# Nanobody design against a bacterial DUF2442 domain-containing protein

Target, the DUF2442 domain-containing protein: MSSHQNAYAQNIQCTEYDLLVDLQDGRRLSIPLSWFPRLQTATPSQRENYVLMGGGLGVHWPELDEDISVEGLLRGQKVSQ

Starting nanobody, numbered sequentially along its chain: DVQLQASGGGSVQAGGSLRLSCVASQNIESMLAVGWYRQVPGSQRERVALIVDDQIKYAGSVEGRFTISRDNAKNSIYLQMNNLKPEDSAVYYCRALLDGSYWGQGTQVTVSS

Predicted complex (target, then binder):
Amino acid sequence: MSSHQNAYAQNIQCTEYDLLVDLQDGRRLSIPLSWFPRLQTATPSQRENYVLMGGGLGVHWPELDEDISVEGLLRGQKVSQ
Amino acid sequence: DVQLQASGGGSVQAGGSLRLSCVASQNIESMLAVGWYRQVPGSQRERVALIVDDQIKYAGSVEGRFTISRDNAKNSIYLQMNNLKPEDSAVYYCRALLDGSYWGQGTQVTVSS
């Protein structure tokens, strides 16, 4: 059986408590927003202002000093650390 | 895992220049992003310069004074810092983003007036 394929984000949403990442393969990741203090304290406009990196391998927020890897999220890495 | 080794920090008078270097343990061309961050005690780390999808982004406070570059053959990332100001004093960290976030150990830059 073939080894892993990369996971690509297609949509990002922030709720009051969670960062939601929709993947192109139909999965959805839900990560506590508290892992991302800059997102947690950001305005809704700032949270929505994101750019997908590498076709969805990562997420870049131009107005915030936050850049994340989708594979990093799948591995459970906390950005605040 | 990606290991990063930063160097080039030091003390310099205002108006001076420094060049920071960061050597990665593997191919930096495959990274989603590589960049430099800085931190002053009591504050959060701030993004200074970033290469992402082959585009370069700078913090407004360093615009026109700092230049980030990379040498894929040497797996190295550089930050040329010109016209340094006291407010540029900080610990500078290089970062690589791939299947997670990887940080160098930091190098101190001190700018005296």

All structures and binding effects here are predicted by computation, not measured.

## CDR2 and CDR3 contacts

After L50Y, D53S and D99M, predicted affinity is far lower than for the template, meaning the best design so far, here the starting nanobody. In CDR2, L50 grazes target H60 and D67, while D53 rests on target M53 and hydrogen-bonds to the target backbone at G54. In CDR3, D99 forms a salt bridge with target R75, which methionine cannot do. The variant has no reliable pose, so the loss cannot be traced to one mutation.

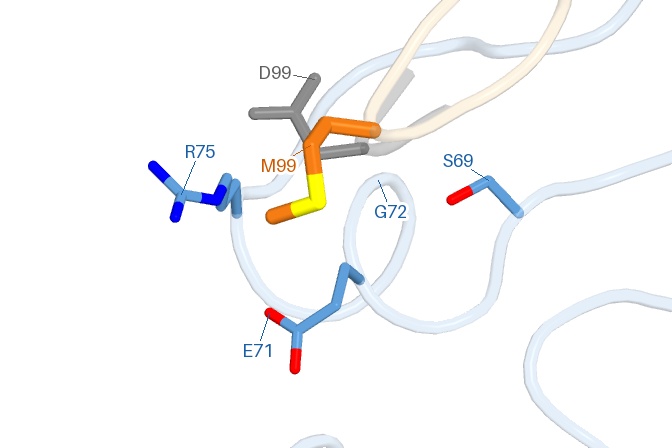
D99M beside target S69, E71, G72 and R75, with the old side chain gray, the new one orange and the target blue, as in all close-ups. Here and below, any dashes link polar atoms that lie close in one sampled model; the discussion ignores those that don't recur across predictions.

With S101P in CDR3, the binder underperforms the template in the model. The backbone of S101 hydrogen-bonds to target Q77, whereas P101 makes no lasting contact. Several framework hydrogen bonds also vanish, including that from binder Y37 to target D67. Proline's rigid ring may unsettle this particular pose.

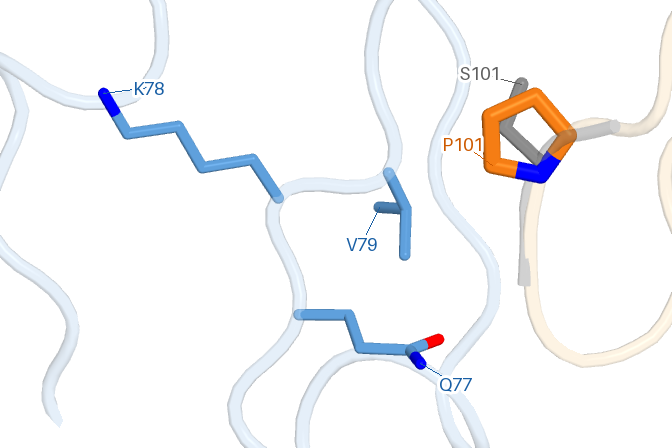
S101P with target Q77, K78 and V79.

Combining A33K, L50N and D53S probably impairs binding severely. A33, in CDR1, only brushes target M53, and lysine puts a long, charged chain in that spot. Both CDR2 side chains change too, and with no dependable pose to inspect, their roles remain unresolved.

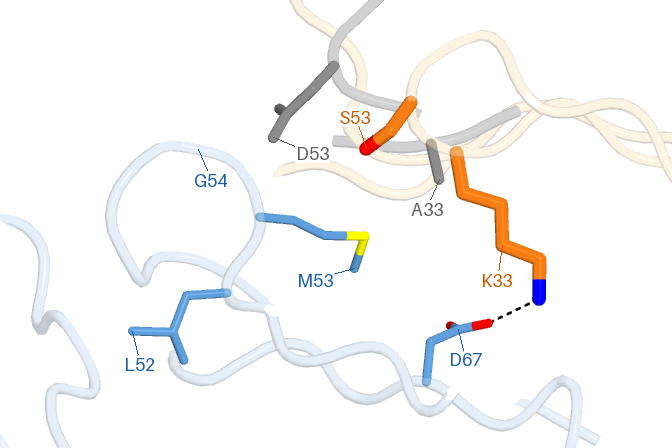
D53S and A33K with target L52, M53, G54 and D67.

After D53E, predicted affinity is about the same. Glutamate keeps both the contact with target M53 and the hydrogen bond to the target's G54 backbone, so the site seems to accept a longer acid. Binder G100 gains a backbone hydrogen bond to target S69, without clear benefit. The template keeps D53.

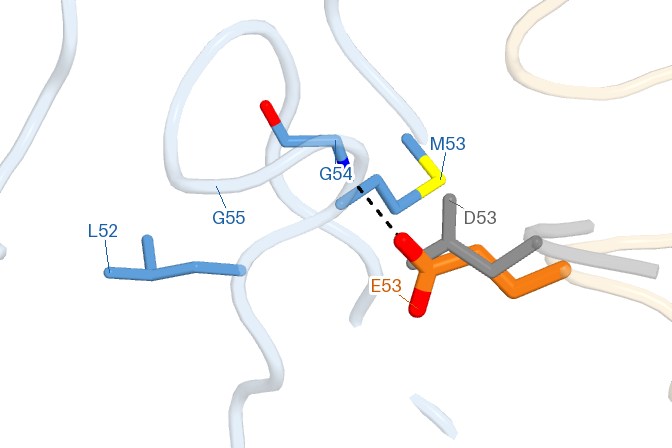
D53E with target L52, M53, G54 and G55.

Carrying D99Y and S101G, the binder falls far short of the template in the prediction. Tyrosine removes the charge that pairs with target R75, and glycine may loosen the backbone that bonds to target Q77. Either could matter, but the variant finds no convincing pose.

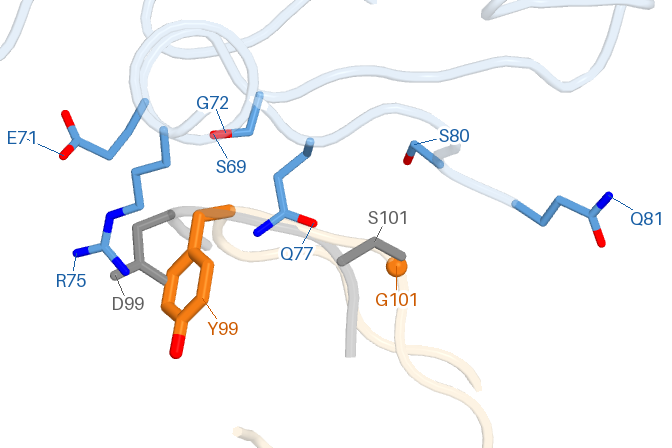
D99Y and S101G with target S69, E71, G72, R75, Q77, S80 and Q81.

Together, L32Q and D53L probably weaken binding greatly. In the template, L32 of CDR1 lies against target L57 and S69. Glutamine makes that contact polar, while leucine at binder position 53 has no side-chain group able to bond to target G54. Again the model cannot place the binder with confidence, and the starting sequence remains the template.

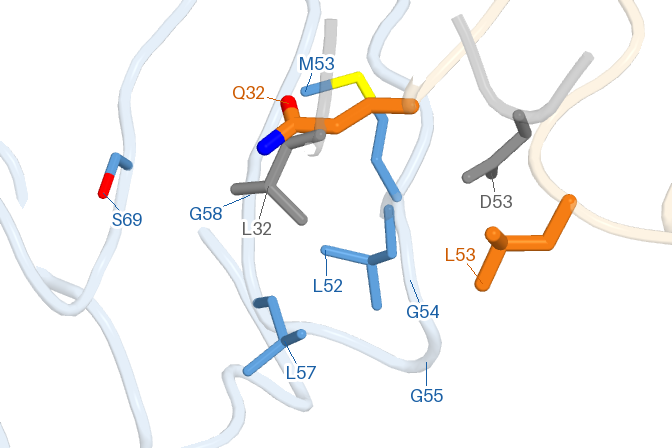
L32Q and D53L with target L52, M53, G54, G55, L57, G58 and S69.

## Around target D67 and M53

After R95Y in CDR3, predicted affinity is higher. R95 forms a salt bridge with target D67 and hydrogen-bonds to its backbone, while tyrosine only skims that residue. Binder R47 also trades a hydrogen bond to the target backbone at P62 for one at E66. These contacts do not explain the gain, though they suggest the salt bridge is dispensable in this setting. The variant becomes the template.

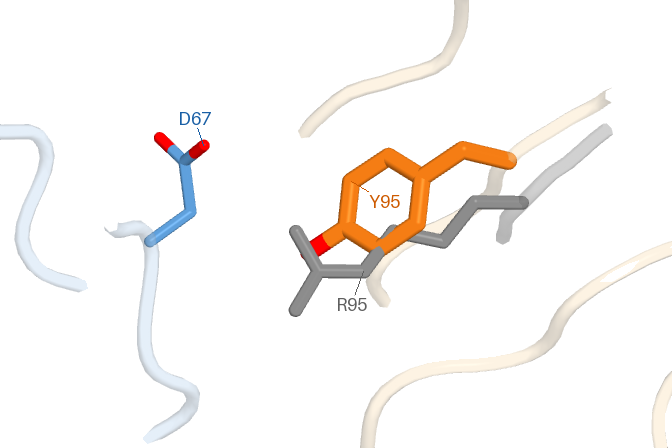
R95Y with target D67.

With A33N, Y95R and L97F, the binder outperforms that template in the model. N33 sits against target M53 and hydrogen-bonds to target D67, and the restored R95 regains its salt bridge. F97 covers target M53, D67, I68 and S69, as leucine does, and also reaches S80. The pose shifts, with binder Y37 switching its hydrogen bond from target D67 to D65. A polar partner for the acid and a broad ring beside it plausibly suit this surface, but no mutation can take sole credit. All three are carried forward.

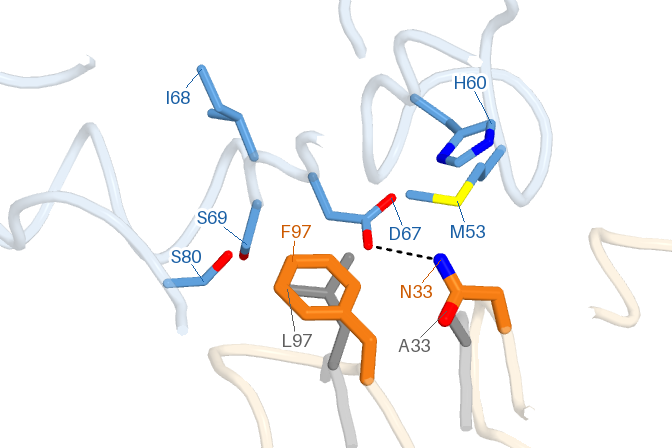
L97F and A33N with target M53, H60, D67, I68, S69 and S80.

The pair D53P and D99N probably impairs binding. Proline still touches target M53 but loses the hydrogen bond to target G54, and neighboring binder V52 loses its own contact with M53. Neutral N99 gives up the salt bridge to target R75 and keeps only faint contacts. Either lost polar interaction could account for the decline.

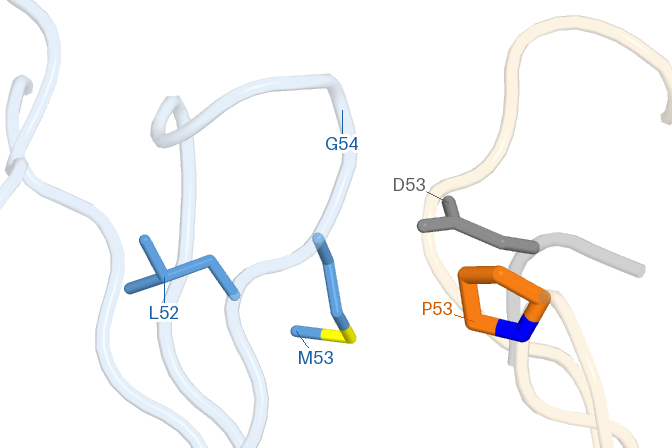
D53P with target L52, M53 and G54.

After L32A and N33L, predicted affinity is much lower. In this template L32 spans target M53 and L57, but alanine reaches only M53. L33 touches target M53 and H60, yet cannot hydrogen-bond to D67. The likely cost is less nonpolar cover, a lost partner for the acid, or both.

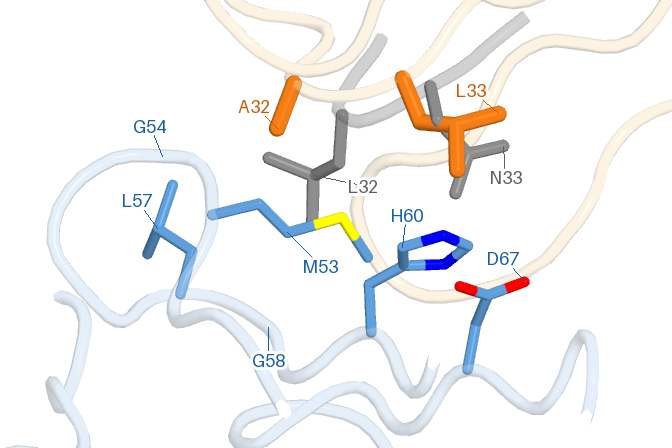
N33L and L32A with target M53, G54, L57, G58, H60 and D67.

With N33R alone, the binder is computed to underperform the template by a wide margin. Arginine replaces the hydrogen bond to target D67 with salt bridges to target D65 and D67, and binder R95 gains a bridge to D65. The contacts look attractive and do not explain the loss. Perhaps another bulky cation crowds a patch already served by binder R47 and R95, or costs too much to strip of water.

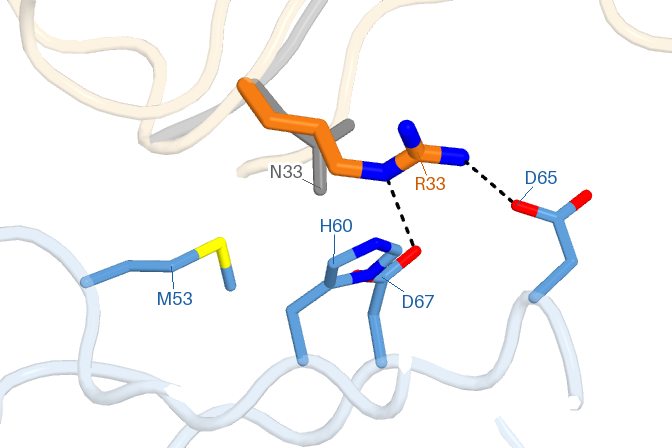
N33R with target M53, H60, D65 and D67.

F97A probably impairs binding heavily. The ring's broad contact with target M53, D67, I68, S69 and S80 shrinks to a light touch on D67. Despite some new contacts nearby, binder L32 loses target L57, and binder R47 loses its salt bridge to target D65. This single mutation suggests that bulk at position 97 both covers the target and steadies the surrounding interface.

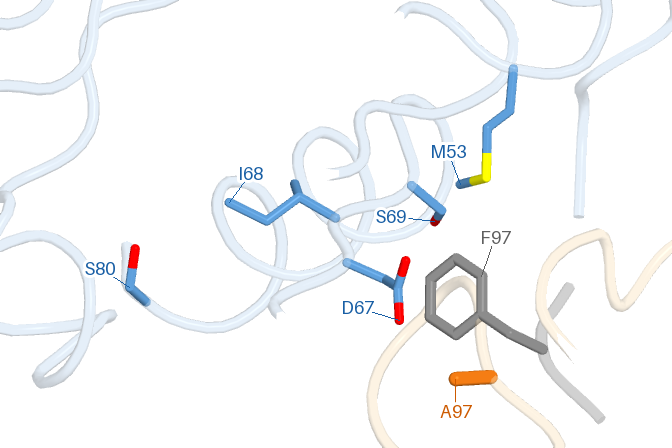
F97A with target M53, D67, I68, S69 and S80.

## Along the target strands

After L50N and R95N, predicted affinity is lower. L50 now rests on target H60, which asparagine only brushes. N95 loses the salt bridge to target D67 and has no stable contact, while binder R47 loses its bonds to target P62 and D65. Since tyrosine does well at position 95 in an earlier template, lost charge may not be the whole explanation.

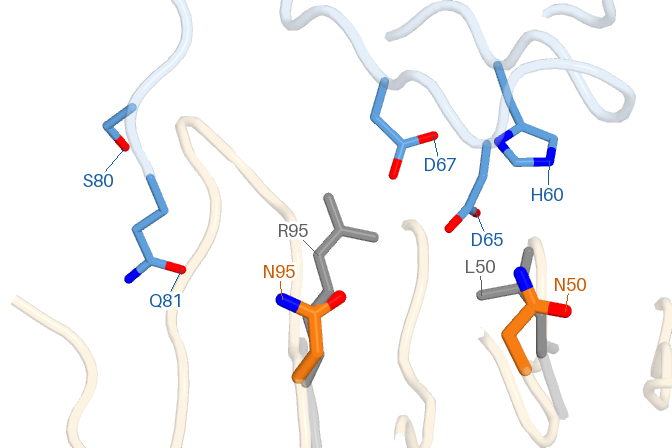
L50N and R95N with target H60, D65, D67, S80 and Q81.

Bearing L32M and D53E, the binder underperforms the template in the prediction. Methionine keeps the contacts with target M53 and L57 and adds G58, while glutamate preserves those of aspartate, so no lost contact explains the result. The earlier neutral D53E casts suspicion on the more flexible methionine, but that comparison involves a different template.

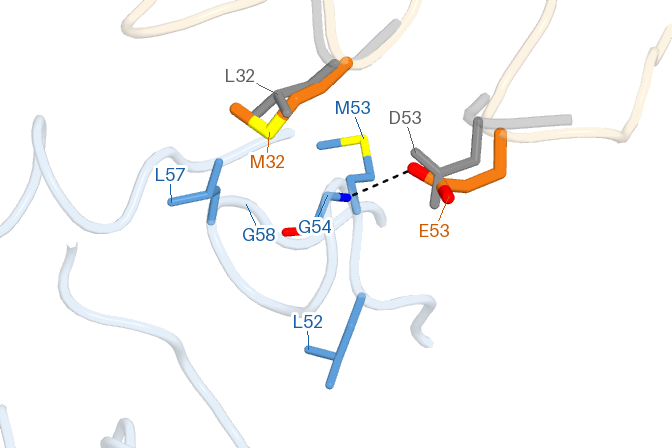
L32M and D53E with target L52, M53, G54, L57 and G58.

L50H probably makes little difference to binding. Histidine lies against target H60 as leucine does, suggesting that either side chain can cover it. Binder N33 loses contact with target M53, and binder R47 loses its hydrogen bond to target P62, at no evident cost. The template keeps L50.

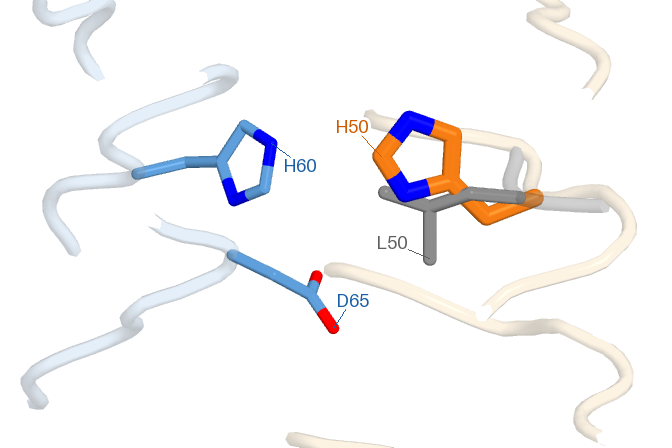
L50H with target H60 and D65.

## Target loops and neighboring strands

After K57Y and S101P, predicted affinity is higher. K57 in CDR2 has no persistent contact, whereas tyrosine settles against target P62, and aromatic rings often pair well with proline. S101 by now touches target Q81 and hydrogen-bonds to its backbone; P101 keeps the contact without the bond. Because S101P alone is unfavorable in the starting design, tyrosine is a tempting explanation, but the pose has since shifted and proline may contribute. Both mutations enter the template.

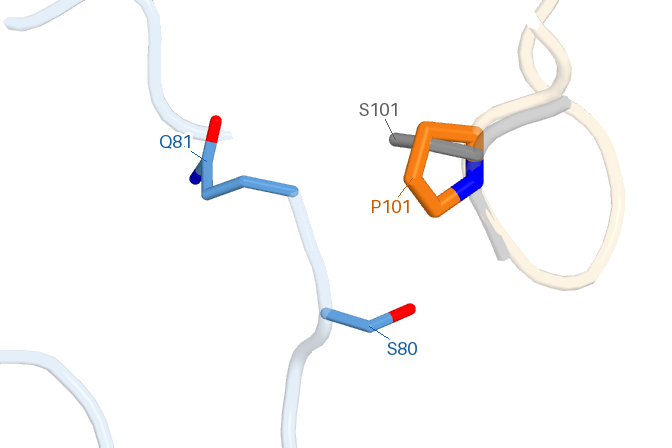
S101P with target S80 and Q81.

With F97L and D99S, the binder underperforms the new template in the model. Of the ring's contacts with target M53, D67, I68 and S69, leucine retains only D67. D99 is by now only loosely engaged, and serine picks up target E71. Neither this nor new hydrogen bonds from binder R95 and L98 make up the difference. Reduced coverage at position 97 is the likelier cause, in line with F97A.

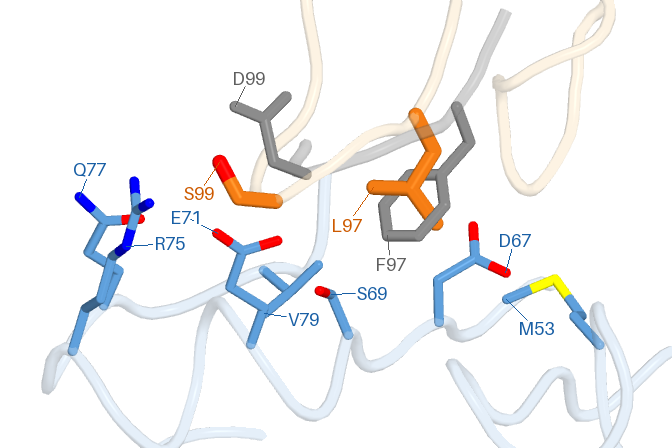
F97L and D99S with target M53, D67, S69, E71, R75, Q77 and V79.

The combination L32Q, D53Q and R95K probably impairs binding sharply. Q32 still meets target M53 and L57 and adds a hydrogen bond to the target backbone at G58, but places a polar amide against nonpolar side chains. Q53 loses the bond to target G54 and retains only glancing contacts. K95 preserves the salt bridge to target D67, although binder L50 slips off target H60. The damage may be shared among the mutations.

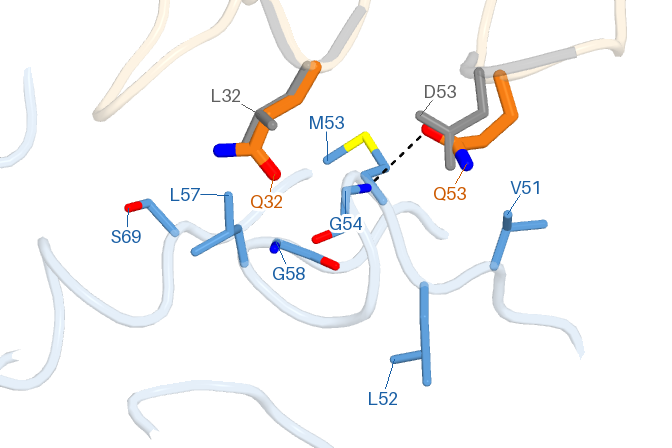
L32Q and D53Q with target V51, L52, M53, G54, L57, G58 and S69.

## What the target asks of a binder

The best design carries A33N, K57Y, L97F and S101P, with position 95 returned to arginine. It is predicted to bind far better than the start, with a confidently modelled interface.

Its sequence: DVQLQASGGGSVQAGGSLRLSCVASQNIESMLNVGWYRQVPGSQRERVALIVDDQIYYAGSVEGRFTISRDNAKNSIYLQMNNLKPEDSAVYYCRAFLDGPYWGQGTQVTVSS

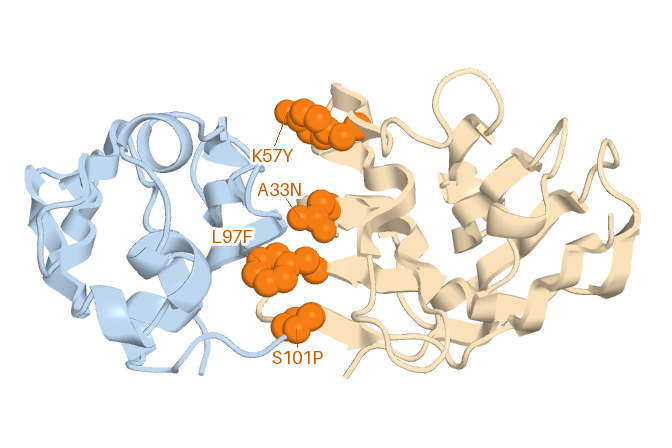
The final complex, with the target pale blue, the binder pale orange and the side chains that differ from the start as orange spheres.

The predictions favor nonpolar cover over the target's strands. Binder L32 lies on target M53 and L57, binder V52 on M53 and H60, and binder F97 stretches across M53, D67, I68 and S69. A large side chain at position 97 has the most direct support, and leucine or histidine serves at position 50 against target H60. At the edges, binder Y57 on target P62 and binder P101 on target Q81 are favored as a pair.

The favored polar contacts are specific. Target D67 takes a hydrogen bond from the compact binder N33 and a salt bridge from binder R95, though tyrosine at 95 works in an earlier setting. Target D65 is held by the framework residues Y37 and R47, which no variant mutates. At binder position 53, an acid that bonds to the target's G54 backbone appears suitable.

The predictions argue against shrinking F97 or putting arginine at position 33. Less directly, since these mutations come in combinations, they disfavor replacing L32 or removing the acid at position 53. On this surface, extra salt bridges and hydrogen bonds do not by themselves make a better predicted binder.